Interviewer: The target is shikimate kinase: MRAIYITGYMGAGKTTIGKALSKELGIDVIDTDQKIEEKQGRVIRDIFAKEGERSFRQYESEMLCSLPTKDVIITTGGGIVERIENREWMKENGTVVYLYCDPYVIADRLHEDITRPLFQKENVEAFVAKFEERRAFYEEAVIQIDTTNKSIQEVTEEILRRINS

The starting design is a 77-residue minibinder: MKNMTKEELIARISAGLDNMKLIGGELDKSEMYDFVSKVLEGNEDGEIVKEVKEKMFDKVEELMAIAEKAAEAKAAQ

Predicted starting complex, target first:
């Protein structure tokens, strides 16, 4: 079985779904952020603090290309799709599964729980704008799953159907 | 809006991080560090940027620990 790459913006449930698929398929799950930390011998916080985003993205690409390409589920950071090399690698070496969750639907659910005087609409807009900048890159995935208002089981079963079709 | 005070930056970034946790439910560590860095990009006061970045990176770690604990509790059910 070729690798299964799970992509999606922050909040789409990549880790949870990766673990559920691992259990159903009986294959390992590897998280790229965790593997970057292991290989670098330091936490991602230190990479961002001392070297910045550009260095992190380079390490991310190098890590992705070093991982197994068979009998594995690979959960990726939300920004991994920004580099064309990463997108091409994933398409060539496995099945890409994009988990989409509507950022505005989630934001509407939070309005009652966010009563802090410092809450700013601008933070929600920035969050959504970052998603929109990446949307076309995520949508290159062969399998695209809308996770909005779906359970982990519903999403997992849909992925399994699409992979086996 | 140009440079913000330290207190204004902390408040804005903290609210953004809390919102990411609430919206997403599941946290992406590298994305949270990226968000902090992006908000600070426009600030010209290097000392404020350094201090705020370190404080907000601490908050990211705190939120990640909460998310991990919640995930463990859910898996035990």
């Amino acid at each position: 079985m070729r690798a299964i790459y799970i992509t999606g913006y922050m909040g789409a449930g990549k880790t949870t779904i990766g673990k559920a698929l691992s259990k159903e398929l009986g294959i390992d799950v590897i998280d790229t952020d965790q593997k970057i930390e292991e290989k670098q011998g330091r936490v991602i916080r230190d990479i961002f603090a001392k070297e910045g985003e550009r260095s992190f993205r380079q390490y991310e690409s190098e890590m992705l290309c070093s991982l197994p390409t068979k009998d594995v589920i690979i959960t990726t950071g939300g920004g991994i799709v920004e580099r064309i090399e990463n997108r091409e690698w994933m398409k060539e070496n496995g099945t890409v599964v994009y988990l989409y969750c509507d950022p505005y639907v989630i934001a509407d659910r939070l309005h009652e729980d966010i009563t802090r005087p410092l809450f700013q609409k601008e933070n929600v807009e920035a969050f959504v704008a970052k998603f929109e900048e990446r949307r076309a890159f995520y949508e290159e995935a062969v399998i695209q799953i809308d996770t909005t208002n779906k359970s982990i089981q519903e999403v997992t079963e849909e992925i399994l159907r699409r992979i086996n079709s | 809006m140009k440079n913000m005070t330290k207190e204004e930056l902390i408040a804005r970034i903290s609210a953004g991080l809390d919102n990411m946790k609430l919206i997403g439910g599941e946290l992406d560590k590298s994305e949270m560090y990226d968000f902090v860095s992006k908000v600070l990009e426009g600030n010209e006061d290097g000392e404020i940027v350094k201090e705020v970045k370190e404080k907000m990176f601490d908050k990211v770690e705190e939120l990640m620990a909460i998310a991990e604990k919640a995930a463990e509790a859910k898996a035990a059910q």

What does the site look like?

Designer: It includes the target's phosphate-binding loop around Gly13 to Thr16, a stretch from Ile44 to Arg57, and a largely hydrophobic patch between Ile106 and Phe127. The starting design has no reliable pose against it. All the structures and outcomes here are computational predictions, judged at the interface and not measured.

Interviewer: The first candidate makes A11F, D34R and E54I, one in each binder helix. What happens?

Designer: Predicted binding is weaker. With no dependable pose before or after, contacts cannot explain why, and the start remains the working design.

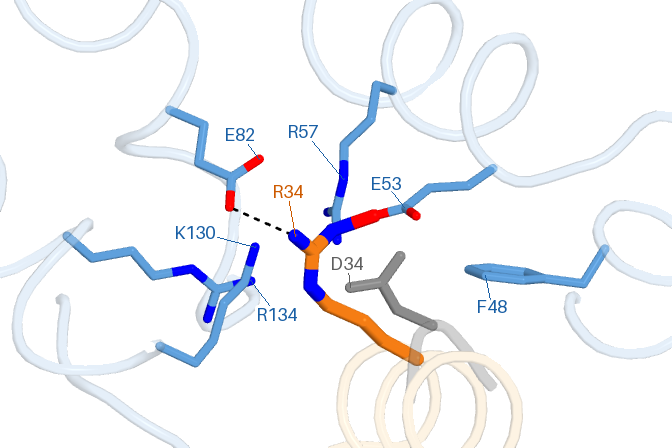
D34R near target Phe48, Glu53 and Arg57, with the old side chain gray, the new one orange and target residues blue. Dashes in these pictures mark polar contacts in a single prediction; the text follows the consensus of the predictions, so the two can differ.

Interviewer: What about M20R and I23L in helix 1, with E26I in the following loop?

Designer: They also weaken predicted binding and are dropped. The placement is still uncertain, so I cannot blame any one mutation.

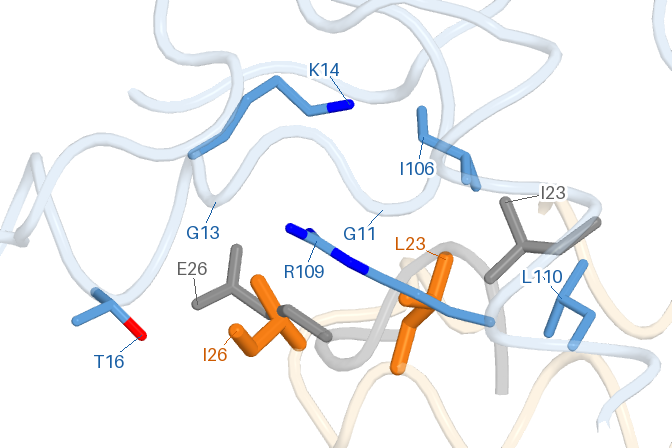
E26I and I23L with target Lys14, Thr16, Ile106 and Leu110.

Interviewer: And E61W, in helix 3?

Designer: Predicted binding is essentially unchanged. The binder still finds no settled position, and the tryptophan is not kept.

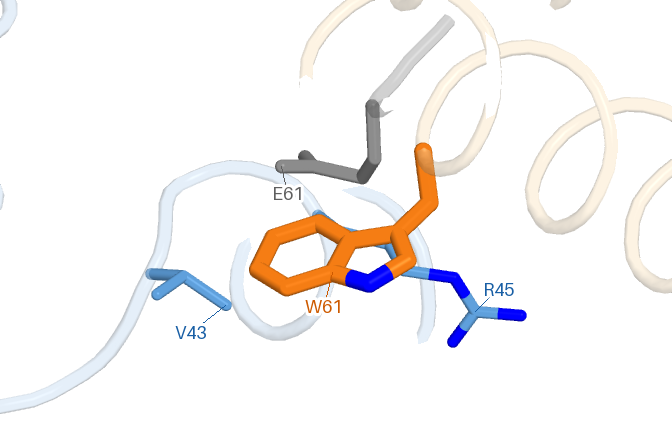
E61W beside target Val43 and Arg45.

Interviewer: What does N19F do in helix 1?

Designer: It makes predicted binding stronger. A credible pose appears, with the new ring against target Ala107, Phe119, Val124 and Phe127. Phenylalanine probably anchors the helix on this greasy patch as a polar asparagine cannot. This becomes the working design.

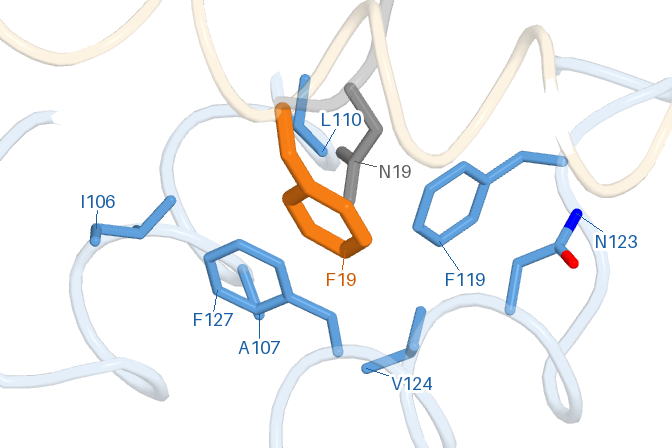
N19F among target Ala107, Phe119, Val124 and Phe127.

Interviewer: How does Y33Q fare in helix 2?

Designer: Predicted binding is much weaker. The binder's Tyr33 rests against target Ile44, Arg45 and Phe48, and with glutamine the pose becomes unreliable. The broad aromatic face seems to be what this surface needs, so tyrosine stays.

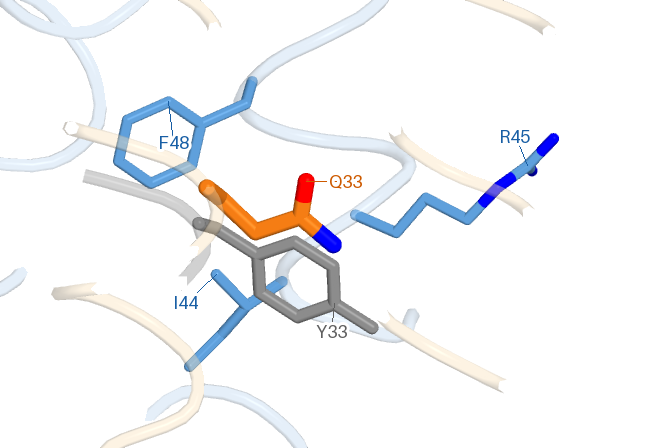
Y33Q with target Ile44, Arg45 and Phe48.

Interviewer: And D58W, in helix 3?

Designer: That gives weaker predicted binding. The binder's Asp58 forms a salt bridge with target Arg45, and the tryptophan version has no clear pose. Losing the charge pairing is a plausible cause, and aspartate is retained.

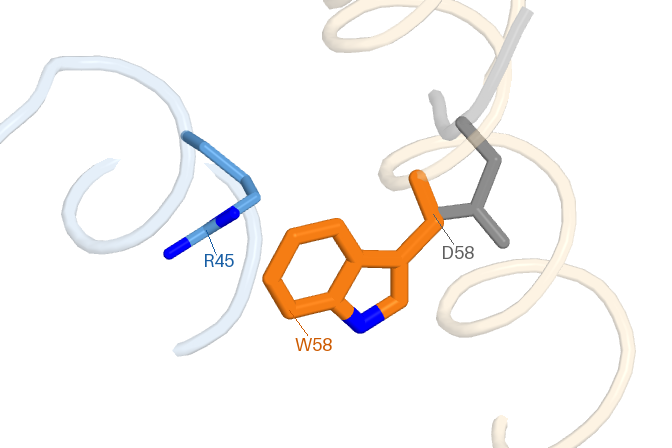
D58W next to target Arg45.

Interviewer: What comes of D34S, in helix 2?

Designer: Predicted binding strengthens. The aspartate has salt bridges with target Arg57, Lys130 and Arg134, but also lies near the negative Glu53 and Glu82. Serine keeps the packing against target Phe48 and hydrogen-bonds to Glu53, so relief from repulsion may outweigh the lost bridges. The binder's Phe19 also shifts, gaining target Asn123 and leaving Ala107 and Phe119. Serine joins the working design.

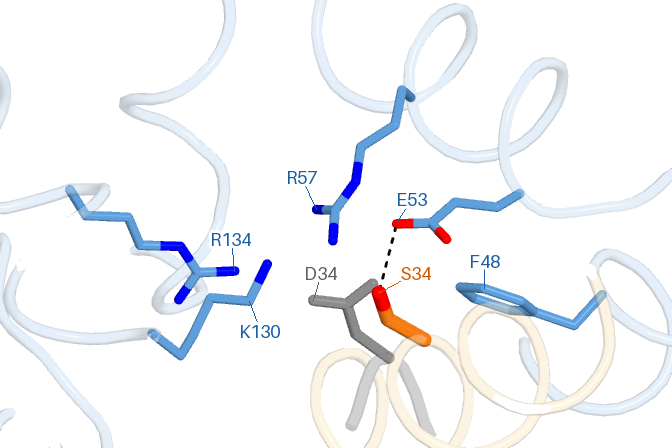
D34S with target Phe48, Glu53, Arg57, Lys130 and Arg134.

Interviewer: What about R12K, in helix 1?

Designer: It leaves predicted binding about level. Neither positive side chain touches the target consistently here, and the swap is not adopted.

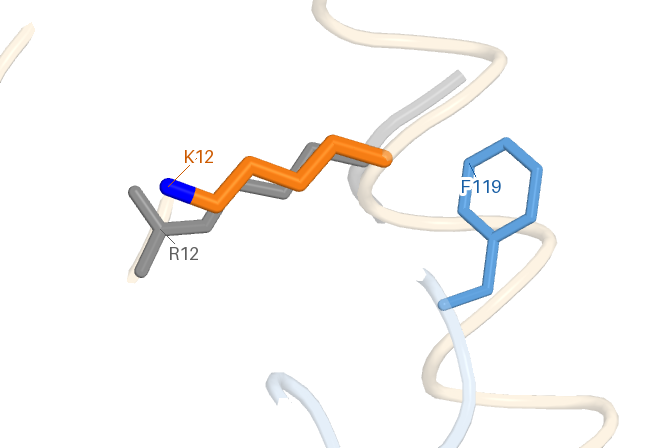
R12K near target Phe119.

Interviewer: Suppose R12K comes with L22S and G24A, in the same helix?

Designer: Predicted binding is stronger, and all three are carried forward. The binder's Lys12 still has no lasting contact, and Ser22 only grazes target Arg109 and Leu110, where leucine packs against Leu110. Ala24 rests on target Met10, whereas glycine merely brushes Gly11. Elsewhere, binder Ile23 gains target Ala107, and binder Ser30 makes a backbone hydrogen bond to target Asp33. Alanine may add packing and steady the helix, but its effect cannot be separated from the serine's.

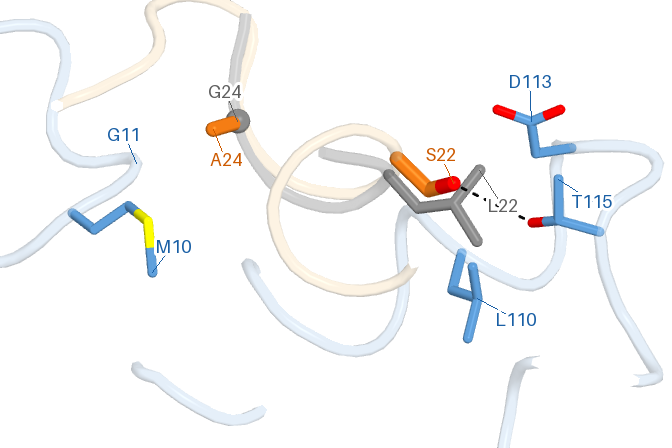
L22S and G24A with target Met10, Gly11 and Leu110.

Interviewer: How about F19R in helix 1, with F57Y and D58L in helix 3?

Designer: Predicted binding becomes far weaker. The pose is no longer trustworthy, and the set is discarded. Arginine puts a charge where the binder's Phe19 meets the hydrophobic patch. Tyrosine adds a hydroxyl where binder Phe57 lies against target Arg45, Phe48 and Ala49, and leucine cannot form a salt bridge with Arg45. Any of these could contribute.

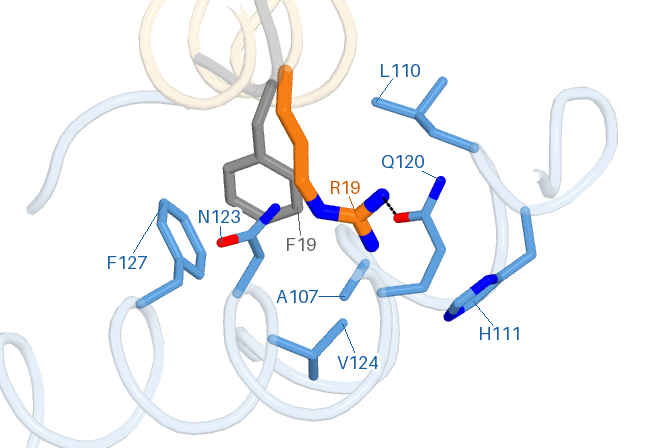
F19R with target Ala107, Leu110, Val124 and Phe127.

Interviewer: And A15I in helix 1, E26A in the loop and E54D in helix 3?

Designer: Together they make predicted binding much weaker, and none is kept. The binder's Glu26 hydrogen-bonds to the backbone of target Lys14, Thr15 and Thr16, and to the Thr16 side chain, while alanine holds no stable contact. Binder positions 15 and 54 touch the target only lightly before and after. That makes the lost glutamate the likeliest cause, though it is not isolated.

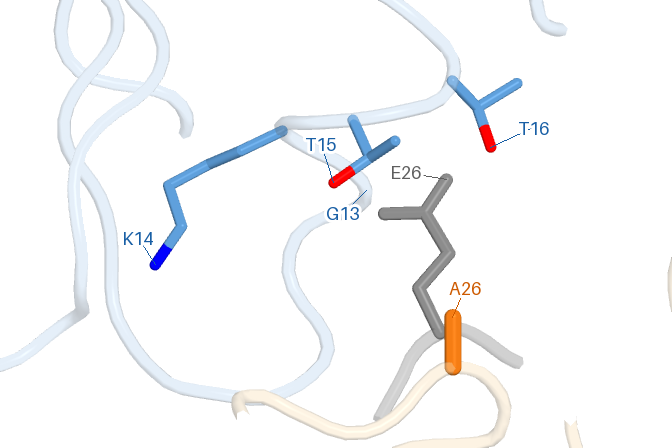
E26A beside target Gly13, Lys14, Thr15 and Thr16.

Interviewer: What does E26H do alone?

Designer: Predicted binding is weaker, so glutamate stays. Histidine leans on target Thr15 but makes none of the hydrogen bonds, and new packing elsewhere, on target Leu110 and Met10, does not compensate. The backbone NH groups of this loop suit an anion, so the carboxylate probably stands in for a phosphate.

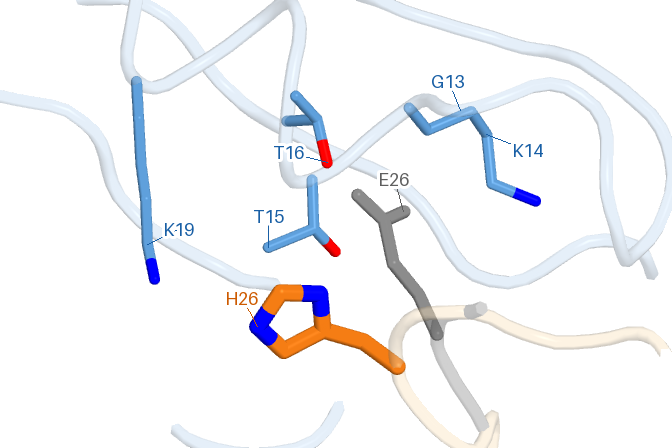
E26H with target Gly13, Lys14, Thr15 and Thr16.

Interviewer: And E26M, with S37G and K38R in helix 2?

Designer: Much weaker predicted binding rules this candidate out. Methionine also touches target Thr15 without the hydrogen bonds. Glycine loses serine's light contact with target Phe48 and may loosen the helix. Arginine keeps lysine's salt bridge to target Glu53 and adds Glu82, but approaches the positive Arg57, Lys130 and Arg134. The blame may be shared.

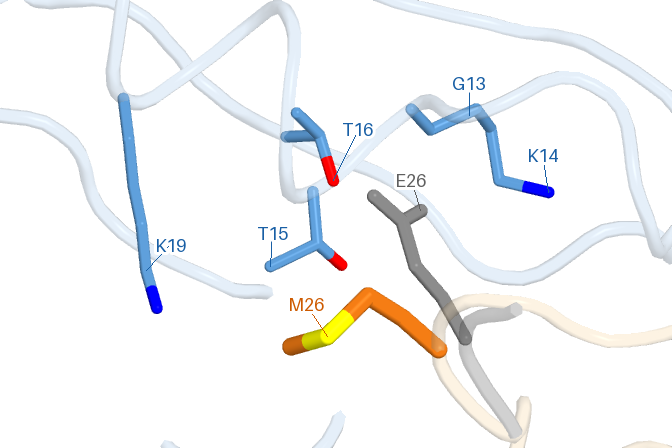
E26M alongside target Gly13, Lys14, Thr15 and Thr16.

Interviewer: What happens with I23S, in helix 1?

Designer: It weakens predicted binding. Isoleucine nestles against target Ile106, Ala107, Leu110 and Phe127, with a backbone hydrogen bond to Arg109. Serine just skims Ile106 and Arg109, and is probably too small and polar for this patch. The working design is unchanged.

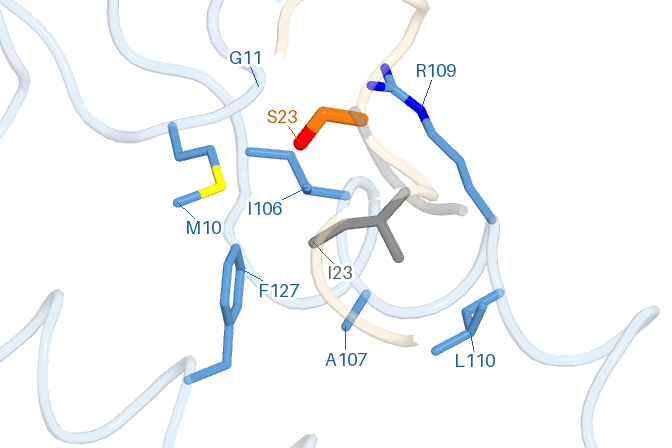
I23S with target Ile106, Ala107, Arg109, Leu110 and Phe127.

Interviewer: What about M20L and I23V in helix 1, plus S37F in helix 2?

Designer: Predicted binding barely moves. Valine preserves isoleucine's contacts, leucine adds target Phe127 to the existing Met10 contact, and phenylalanine covers target Phe48, Gly52 and Glu53. The contacts do not explain why this extra packing brings no gain, and the set is left out.

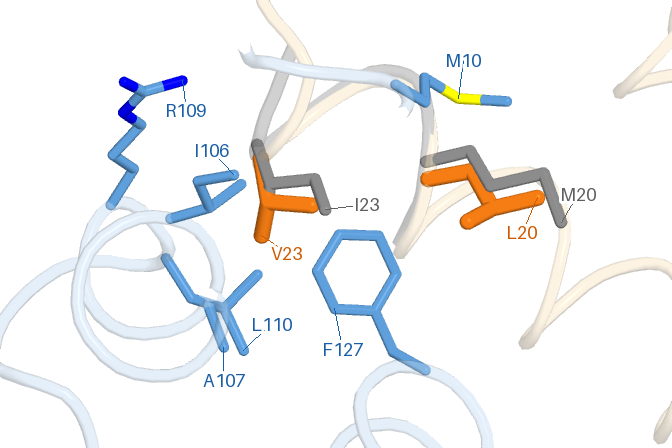
I23V and M20L with target Met10, Ile106, Leu110 and Phe127.

Interviewer: And S22H, S34Y and D58W, spread across the three helices?

Designer: Predicted binding is far weaker, and they are set aside. Histidine packs against target Leu110. Tyrosine keeps target Phe48 and trades serine's hydrogen bond to Glu53 for one to Lys130. But tryptophan hardly reaches target Arg45, losing that salt bridge, and binder Lys38 loses its bridge to target Glu53. Those losses may outweigh the new packing, which fits the result for D58W alone.

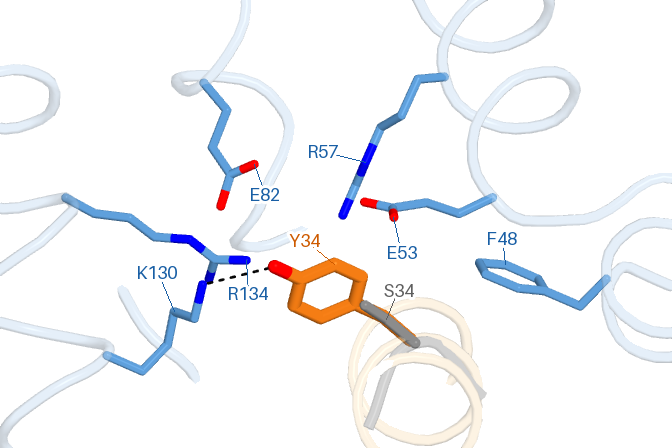
S34Y with target Phe48, Glu53 and Lys130.

Interviewer: How do A15S and I23V in helix 1 fare with M64L in helix 3?

Designer: Predicted binding is stronger, and all three enter the working design. Where alanine just brushes target Asn123, the binder's Ser15 hydrogen-bonds to it and packs against target Phe119. Valine keeps the hydrophobic contacts, though not the backbone hydrogen bond to target Arg109. Binder position 64 stays clear of the target with either side chain. Binder Glu61 also gains a salt bridge to target Arg45, and binder Lys29 reaches target Ile44. Serine is a plausible contributor, but no candidate tests it alone.

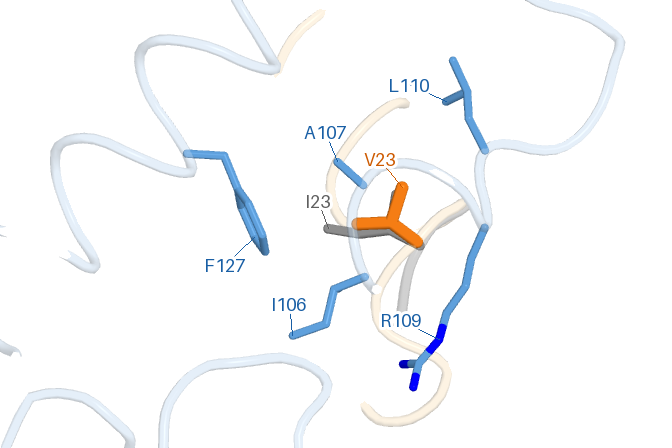
I23V with target Ile106, Ala107, Arg109, Leu110 and Phe127.

Interviewer: Which design comes out best overall?

Designer: That one, carrying R12K, A15S, N19F, L22S, I23V, G24A, D34S and M64L. Its predicted binding is much stronger than the start's, and its modelled interface is well defined.

Its sequence is: MKNMTKEELIAKISSGLDFMKSVAGELDKSEMYSFVSKVLEGNEDGEIVKEVKEKMFDKVEELLAIAEKAAEAKAAQ

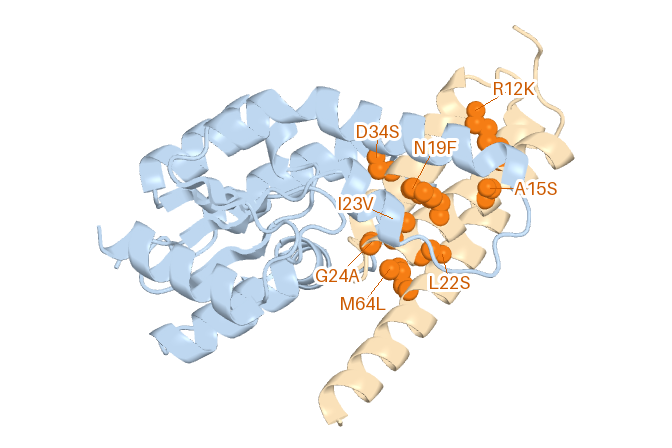
The final complex, with the target pale blue, the binder pale orange and side chains that differ from the start as orange spheres.

Interviewer: So what does this target want from a binder?

Designer: The predictions favor hydrophobic anchors combined with well-placed acids. Binder position 19 suits phenylalanine and position 23 isoleucine or valine, both against the patch around target Leu110 and Phe127. Binder Tyr33 supplies an aromatic face for target Arg45 and Phe48, as does binder Phe57, although it is never changed alone. Binder Glu26 belongs in the phosphate-binding loop, and binder Asp58 opposite target Arg45.

The final model also has binder Asp28 paired with target Lys14, and binder Glu31 with target Arg57 and Arg134, though no mutation tests either. Small residues are favored at the edges: serine at binder position 34 and, less certainly, serine at 15 and alanine at 24.

The predictions argue against making the hydrophobic anchors polar, removing the acids at binder positions 26 and 58, or placing an acid at 34 beside target Glu53. Extra bulk is not expected to make up for a lost charge pairing or hydrogen-bond network.